Researcher: An arginine stands out from a helix of our target, a eukaryotic 14 kDa zinc-binding protein, near a patch of isoleucines. The target sequence is: MSSEKEAALRRLDDSPTIFDKIIKKEIPSTVVYEDEKVLAFRDINPQAPTHILIIPKVKDGLTGLAKAEERHIEILGYLLYVAKVVAKQEGLEDGYRVVINDGPSGCQSVYHIHVHLLGGRQMNWPPG

The starting design is a 77-residue minibinder: GERERRVEELFRENLLDAQDQYDFRYLAAVGKAAGEPAEAAVAAFLRLLMPGLDPELKKPDSPYFQRLAEAYRLINQ

Here is the predicted structure of the unmutated complex.
Amino acid sequence: MSSEKEAALRRLDDSPTIFDKIIKKEIPSTVVYEDEKVLAFRDINPQAPTHILIIPKVKDGLTGLAKAEERHIEILGYLLYVAKVVAKQEGLEDGYRVVINDGPSGCQSVYHIHVHLLGGRQMNWPPG
Amino acid sequence: GERERRVEELFRENLLDAQDQYDFRYLAAVGKAAGEPAEAAVAAFLRLLMPGLDPELKKPDSPYFQRLAEAYRLINQ
């Protein structure tokens, strides 16, 4: 099946991700925060009682944290600020964990930068 | 278990990378909640998230499509 192999190998960096479809409301999600710059929604396969993904609506080349440039400082700071706002909305007064996975060793699955907010249970130390 | 190993085998046979697998599992969970049959969910996945894939592979009778339909059913058991 050379065409299957060729098709799989020709996947482009700019191919849509599920996050693109969620932002456009083409695929359902449970949104917990949204403004003009960011979207926060519940992970469909949660790893904690609260597991929320926080993403910029405009990728601007931010496929991952390693791709950040100085122009991205404001949106990166804002993603963390939204994590704090959402944590309060979710009642996480006893604490929570904020995670950005980067690259294969960081277990990044979707190459559109996203912040994980994890809470609602005791988090383990060390991570991972 | 054996079910998850079979799903992983089907993903590997279709050459899905980690992002494809995450995207597929997301649509599978949405489909389960909506009662979506496997063929409809797989067609949506291929249309929305694999636009560059060879159209022959997107046909419902292709082995590529049918492996995803099997994976969908296994995930949602």

How do they meet?

Modeller: The binder's second helix lies across the isoleucines, with aspartates at its start pairing with that arginine, Arg11. Its third helix adds leucines to the patch. All structures and verdicts here are computed predictions, unsupported by experiment. Each candidate is built on, and compared with, the incumbent, the best design so far.

Researcher: Take D17Q with Y26I. Binder Asp17 forms a salt bridge with target Arg11, while Tyr26 rests against target Ile18, Ile22, Ile27 and Ile44 and hydrogen-bonds to the Pro28 backbone.

Modeller: The candidate is far inferior by the score, with no reliable pose. Glutamine lacks the charge, and isoleucine lacks the ring and hydroxyl, so either loss could be responsible.

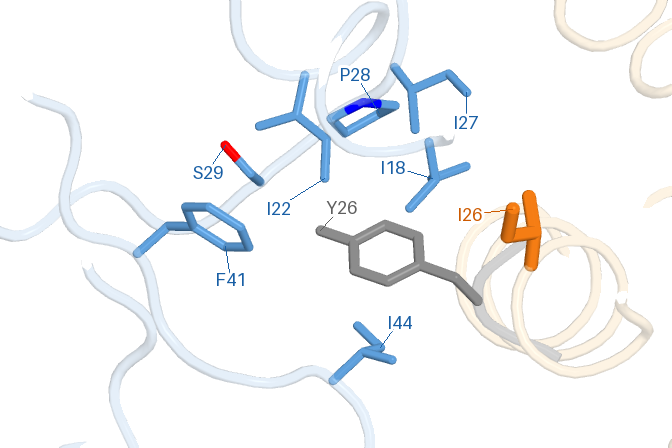
Y26I, laid onto the incumbent's pose near target Ile18, Pro28 and Ile44, with the old side chain gray, the new one orange and target residues blue. Only one of the repeated predictions is pictured each time, with dashes for its possible hydrogen bonds; the discussion ignores those that don't recur across predictions.

Researcher: What about D17W, Y22Q and L57R? Asp17 pairs with target Arg11, Tyr22 touches target Ile18, Ser109 and Val110, and loop residue Leu57 meets target Glu4.

Modeller: Together they are predicted to be very harmful. The binder's placement becomes uncertain, plausibly because a salt bridge and an aromatic surface disappear at once.

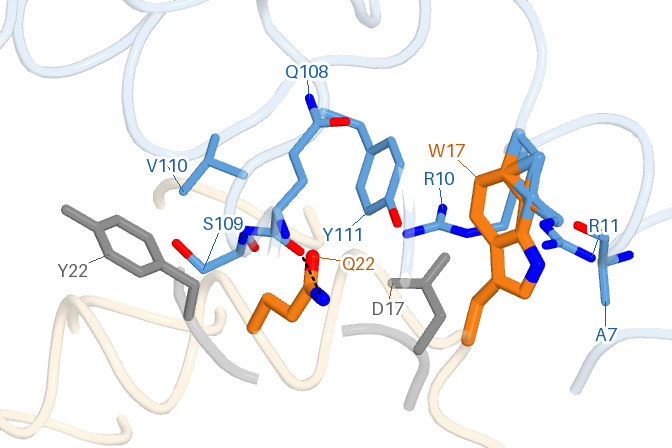
Y22Q and D17W near target Arg11, Ser109 and Val110.

Researcher: And L48P, L49F and L57V? On the third helix, Leu48 touches target Ile27, and Leu49 touches target Thr17, Ile18 and Lys21. Leu57 lies against target Glu4.

Modeller: This set is far inferior by the score and has no dependable docking. Proline may disrupt the helix, though its effect cannot be separated from the others.

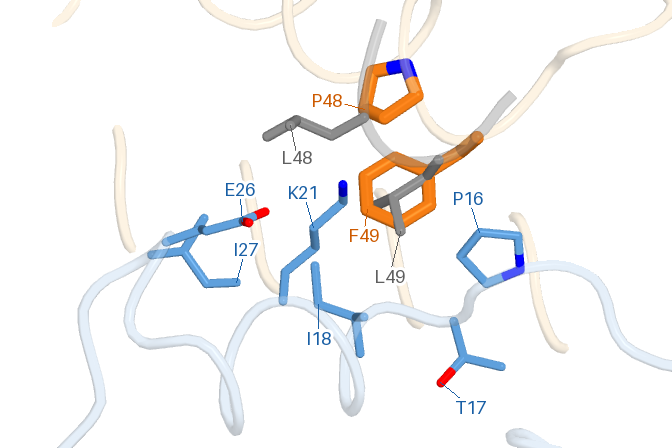
L49F and L48P near target Ile18, Lys21 and Ile27.

Researcher: Q19Y comes alone. Early in the second helix, Gln19 contacts target Arg11, Thr17 and Val110. It hydrogen-bonds to the backbone of target Tyr111, and its own backbone bonds to that of Ser109.

Modeller: The mutation is predicted to be very harmful, and no trustworthy pose remains. A rigid ring probably cannot fit where the slender amide reaches the target backbone.

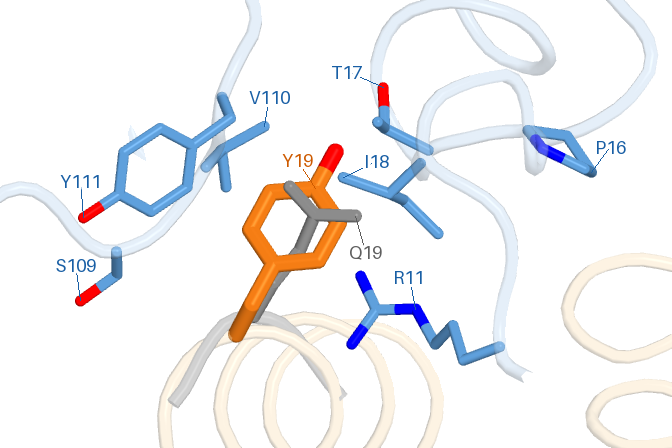
Q19Y, laid onto the incumbent's pose, near target Arg11, Val110 and Tyr111.

Researcher: What does L15E do? That loop leucine leans on target Lys5 and Ala8.

Modeller: It is predicted to be harmless, but brings no gain and is not kept. Glu15 only grazes target Met1, suggesting that the leucine's contacts contribute little.

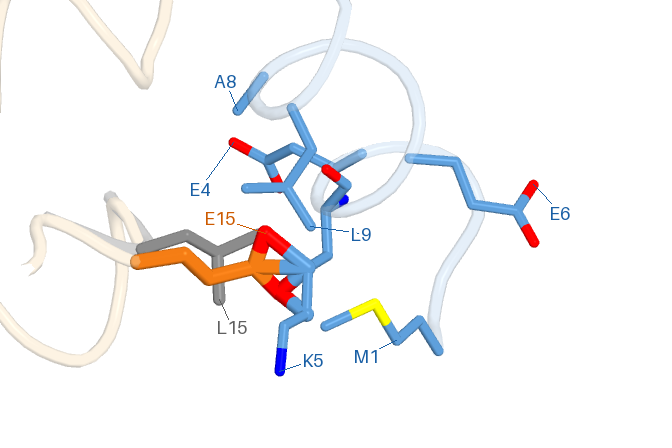
L15E near target Met1, Lys5 and Ala8.

Researcher: Consider L27Y, A29Y and P51M. Binder Leu27 touches target Ile18 and Ile27, Ala29 touches target Ile44, and loop residue Pro51 touches target Pro16.

Modeller: The candidate is about level by the score, so the incumbent stays. The larger side chains keep the same partners while the pose shifts. Binder Val30 gains target Ile27, Leu48 trades it for Pro16 and Thr17, and Leu49 loses Ile18 and Lys21. Gains and losses may cancel.

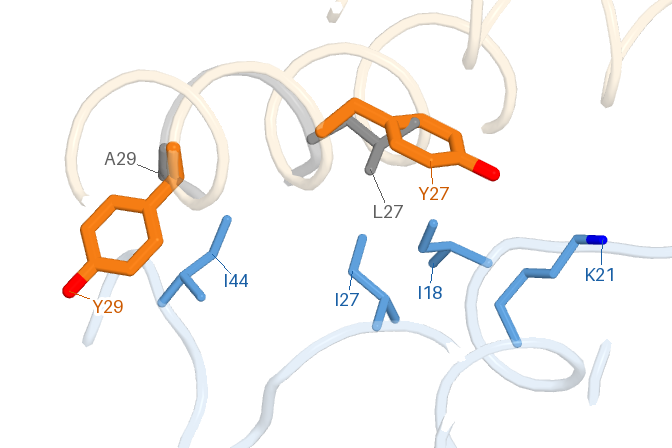
L27Y and A29Y near target Ile18, Ile27 and Ile44.

Researcher: How does L49F fare alone, replacing the leucine against target Thr17, Ile18 and Lys21?

Modeller: It is inferior by the score, without a credible pose. Both residues are hydrophobic, so the ring's size or shape is the likely difficulty.

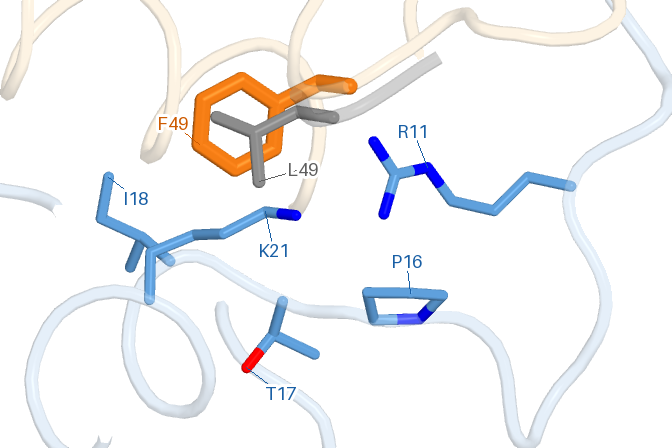
L49F near target Thr17, Ile18 and Lys21.

Researcher: Next are Q19V, L27F and Y64K. Gln19 bonds to the target backbone, Leu27 meets target Ile18 and Ile27, and Tyr64, on the fourth helix, brushes target Glu4.

Modeller: These are predicted to be very harmful, leaving the docking unresolved. Valine has no amide, which fits the result with tyrosine at position 19, but the other mutations may contribute.

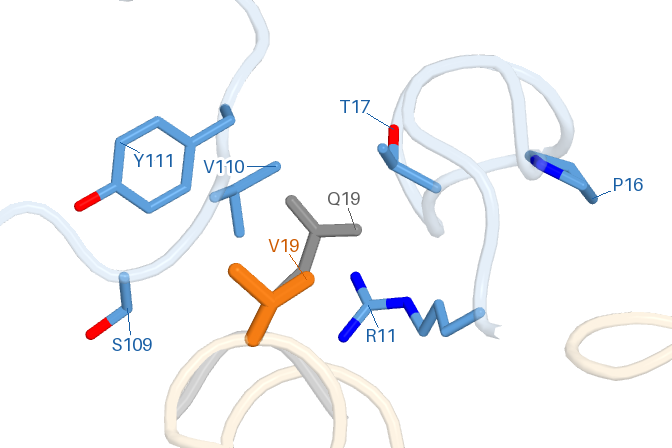
Q19V, laid onto the incumbent's pose, near target Thr17, Ser109 and Tyr111.

Researcher: What of D17S, Y22E and L57Y? The old residues meet, respectively, target Arg11, the surface of Ile18, Ser109 and Val110, and Glu4.

Modeller: By the score, the candidate is far inferior, and its placement is uncertain. Serine gives up a charge pair, and glutamate would bring charge to a largely nonpolar surface. Either might hurt.

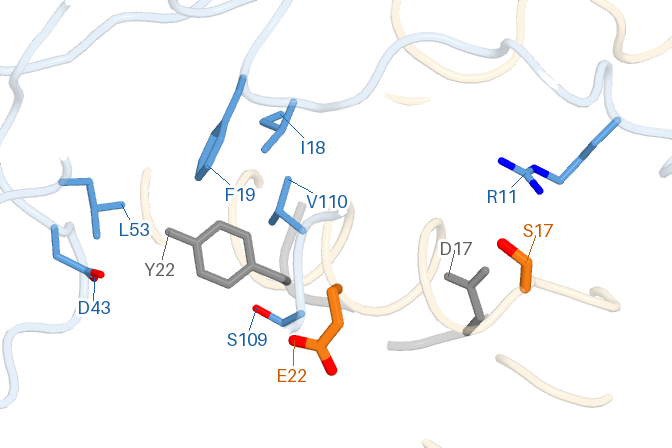
Y22E and D17S near target Arg11, Ile18 and Val110.

Researcher: And D20T? On the second helix, Asp20 makes the other salt bridge to target Arg11.

Modeller: This is predicted to be harmless, though it does not displace the incumbent. Thr20 rests against Arg11 and hydrogen-bonds to it, perhaps compensating for the charge. Binder Gln19 also loses its backbone bond to target Ser109, with no evident net cost.

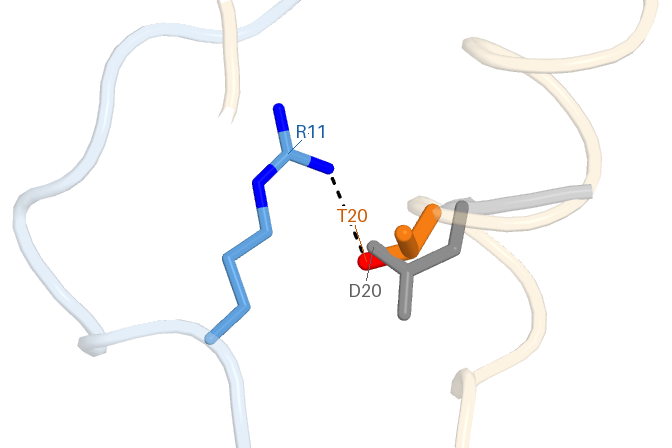
D20T beside target Arg11.

Researcher: Now D20M, Y26F and L27V. Asp20 pairs with target Arg11, Tyr26 spans the isoleucines and bonds to target Pro28, and Leu27 touches target Ile18 and Ile27.

Modeller: The combination is inferior by the score and cannot be placed reliably. Phenylalanine keeps the ring but lacks the hydroxyl, methionine is a poor polar partner, and valine has less reach. Their shares are unknown.

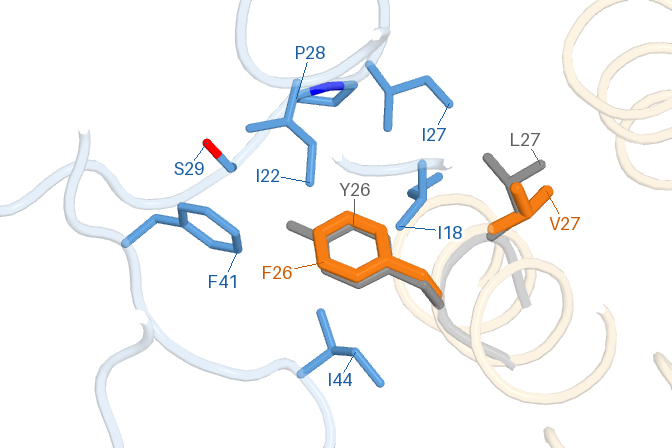
Y26F and L27V near target Ile18, Ile27 and Pro28.

Researcher: What about L15V with D23E? Leu15 touches target Lys5 and Ala8. Asp23, on the second helix, lies against target Ile18 and hydrogen-bonds to its backbone.

Modeller: The pair is superior by the score and becomes the incumbent. Glu23 keeps both interactions, while Val15 only skims its partners. Binder Gln19, Leu27 and Leu49 lose contact with target Thr17, Ile18 and Lys21, respectively. The contacts do not explain the gain.

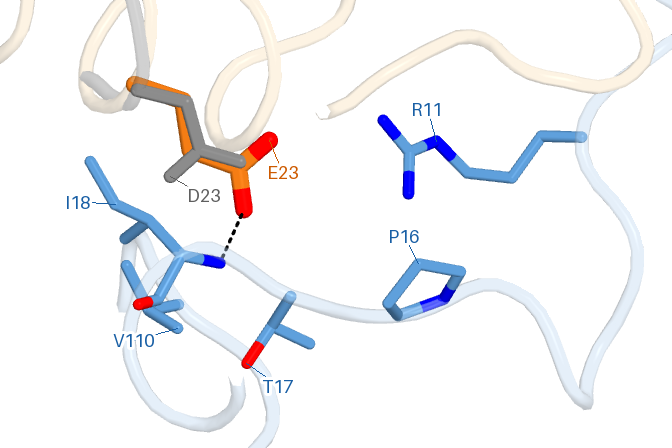
D23E near target Thr17 and Ile18.

Researcher: From there, take Y22D, R25E and L53E. Tyr22 now sits on target Ser109 and Val110, while Arg25 and Leu53 just graze target Asn45 and Ala7.

Modeller: They are predicted to be very harmful, and no convincing pose emerges. Losing the ring may matter, as in the other candidates that replace Tyr22, but so may all the added negative charge.

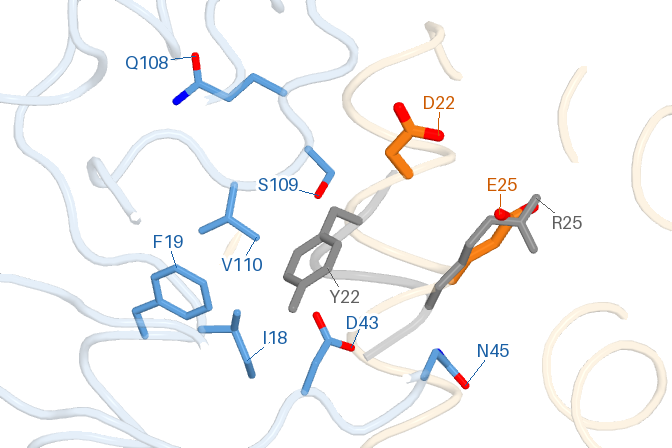
Y22D and R25E near target Asn45, Ser109 and Val110.

Researcher: And E23V, A29M and M50D? Glu23 touches and bonds to target Ile18, Ala29 meets target Ile44, and loop residue Met50 has no consistent partner.

Modeller: This candidate is far inferior by the score, with uncertain docking. Valine suits helices poorly, and Asp50 might disturb the binder's own fold, but neither mutation is isolated.

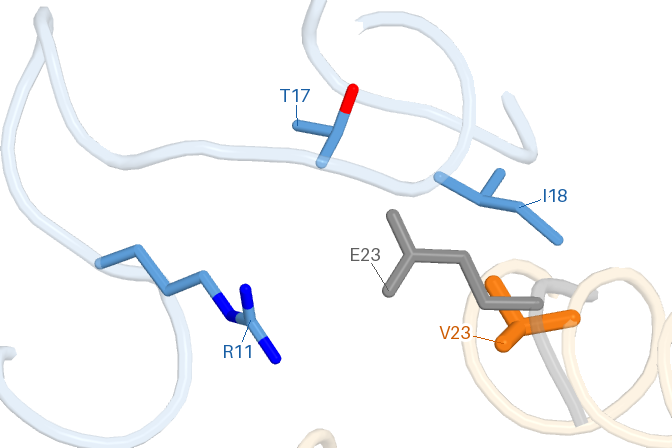
E23V near target Arg11, Thr17 and Ile18.

Researcher: What does A33R do? Ala33 lies farther along the second helix, without lasting target contact.

Modeller: It is predicted to be helpful and is carried forward. Arg33 reaches target Ile44. Its long hydrocarbon stem probably extends the covered surface, and no salt bridge appears.

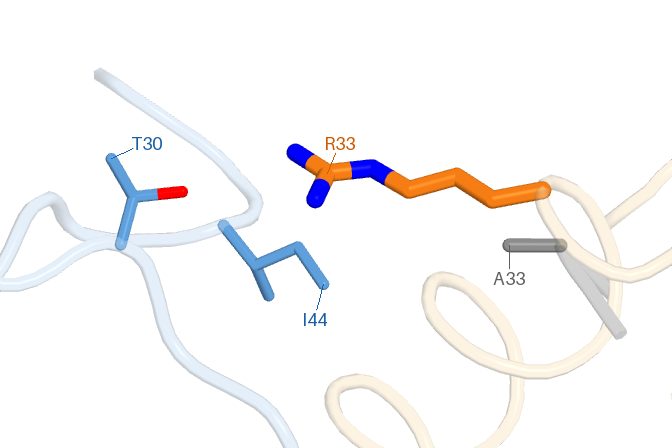
A33R near target Thr30 and Ile44.

Researcher: Consider G1S, E23S and R67K. Glu23 has its contact and backbone bond with target Ile18. Neither Gly1 nor Arg67 steadily touches the target, although Arg67 pairs with target Glu4 in the starting design.

Modeller: The candidate is superior by the score, so all three join the incumbent. Ser23 touches Ile18 without the hydrogen bond, while Ser1 and Lys67 find no regular partner. That bond seems dispensable here, but the contacts leave the improvement unexplained.

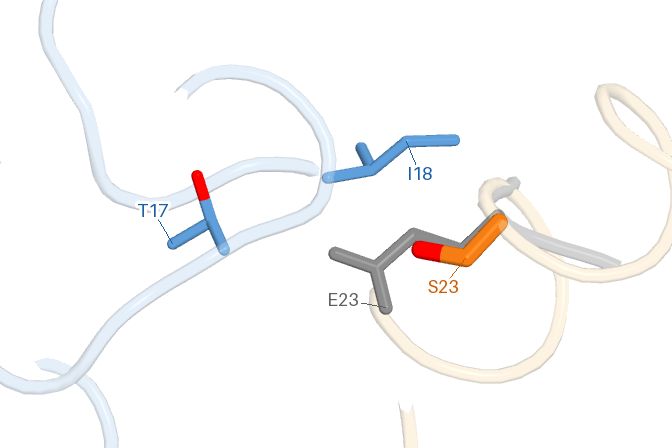
E23S near target Thr17 and Ile18.

Researcher: How about Q19D with L48F? Gln19 now contacts target Arg11, Thr17, Ser109 and Val110 and bonds to the Tyr111 backbone. Leu48 touches target Ile27.

Modeller: The pair is predicted to be very harmful and yields no reliable pose. Aspartate is shorter than glutamine, and its side chain cannot donate a hydrogen bond. That fits a need for the amide, though Phe48 could also interfere.

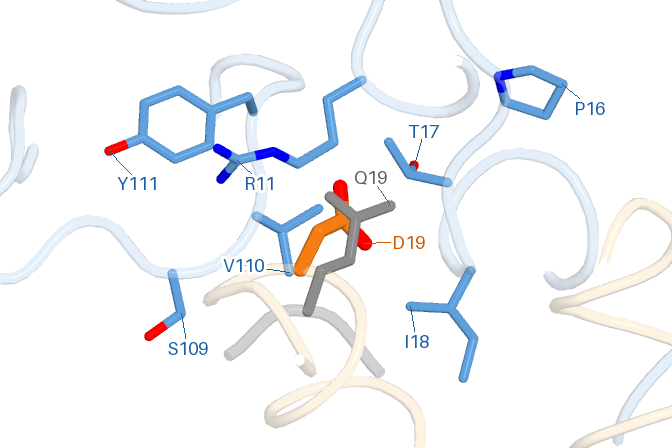
Q19D near target Arg11, Val110 and Tyr111.

Researcher: And V15F with L49F? Val15 now has no steady partner, and Leu49 lies against target Ile18 and Ile27.

Modeller: By the score, this is far inferior. Phe49 keeps both isoleucines and adds target Lys21, which binder Leu48 also gains. Phe15 stays unengaged, and binder Tyr22 loses target Ser109. These contacts hardly explain so large a drop, though its direction agrees with L49F alone.

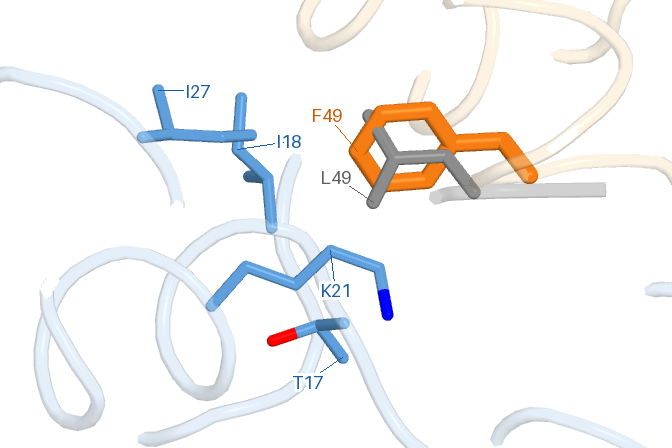
L49F near target Ile18, Lys21 and Ile27.

Researcher: What of D20Q, L27Y and L49E? Asp20 pairs with target Arg11, Leu27 touches target Ile27, and Leu49 touches target Ile18 and Ile27.

Modeller: They are predicted to be harmful. Glu49 forms a salt bridge with target Lys21 but leaves the isoleucines, both of which Tyr27 touches. Gln20 merely brushes target Arg10, binder Gln19 exchanges Arg11 and Ser109 for Arg10, and binder Asp17 loses its bridge to Arg11. The new charge pair probably cannot repay those losses.

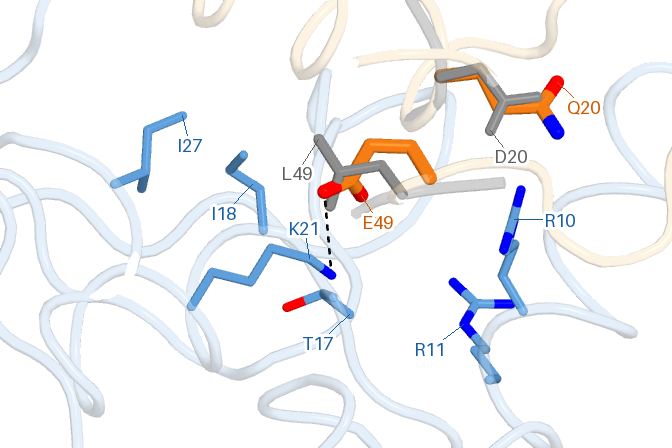
L49E and D20Q near target Arg10, Arg11, Ile18 and Lys21.

Researcher: Which design is best overall?

Modeller: The one carrying G1S, L15V, D23S, A33R and R67K relative to the start. It is far superior to the starting design by the score, with a confidently predicted interface: SERERRVEELFRENVLDAQDQYSFRYLAAVGKRAGEPAEAAVAAFLRLLMPGLDPELKKPDSPYFQKLAEAYRLINQ

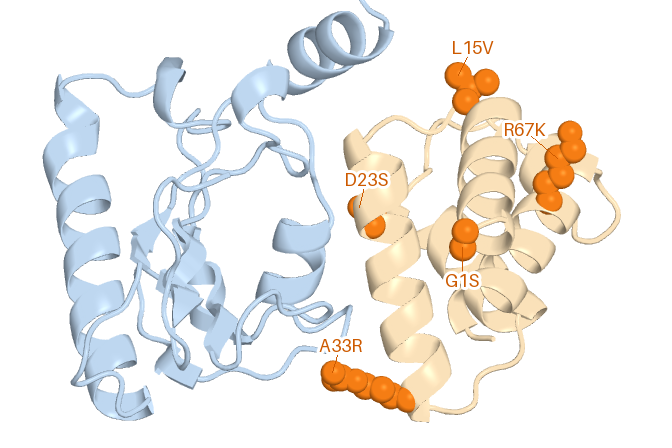
The whole final complex, with the target pale blue, the binder pale orange and side chains that differ from the start as orange spheres.

Researcher: What does this target want from a binder?

Modeller: The predictions favor polar partners around target Arg11 and nonpolar cover over the isoleucines. At the polar end, they favor binder Gln19 bonding to the target's Tyr111 backbone, with Asp17 and Asp20 pairing with Arg11. Threonine is tolerated at position 20.

Across the patch, they favor binder Tyr22 on target Ile18, Ser109 and Val110, Tyr26 among the isoleucines and bonded to Pro28, and leucines at 48 and 49. The case for Asp17, Tyr22, Tyr26 and Leu48 is less direct, since they only change alongside other residues. Binder Arg33 against target Ile44 is the one gain traced to a single mutation. A small serine serves at position 23, Val30 covers target Pro28, and positions 27 and 29 can accept tyrosine.

The predictions argue against replacing the binder's Gln19, putting phenylalanine at 49, exchanging the interface tyrosines for smaller or charged residues, and giving up the pairings with target Arg11 for a salt bridge elsewhere.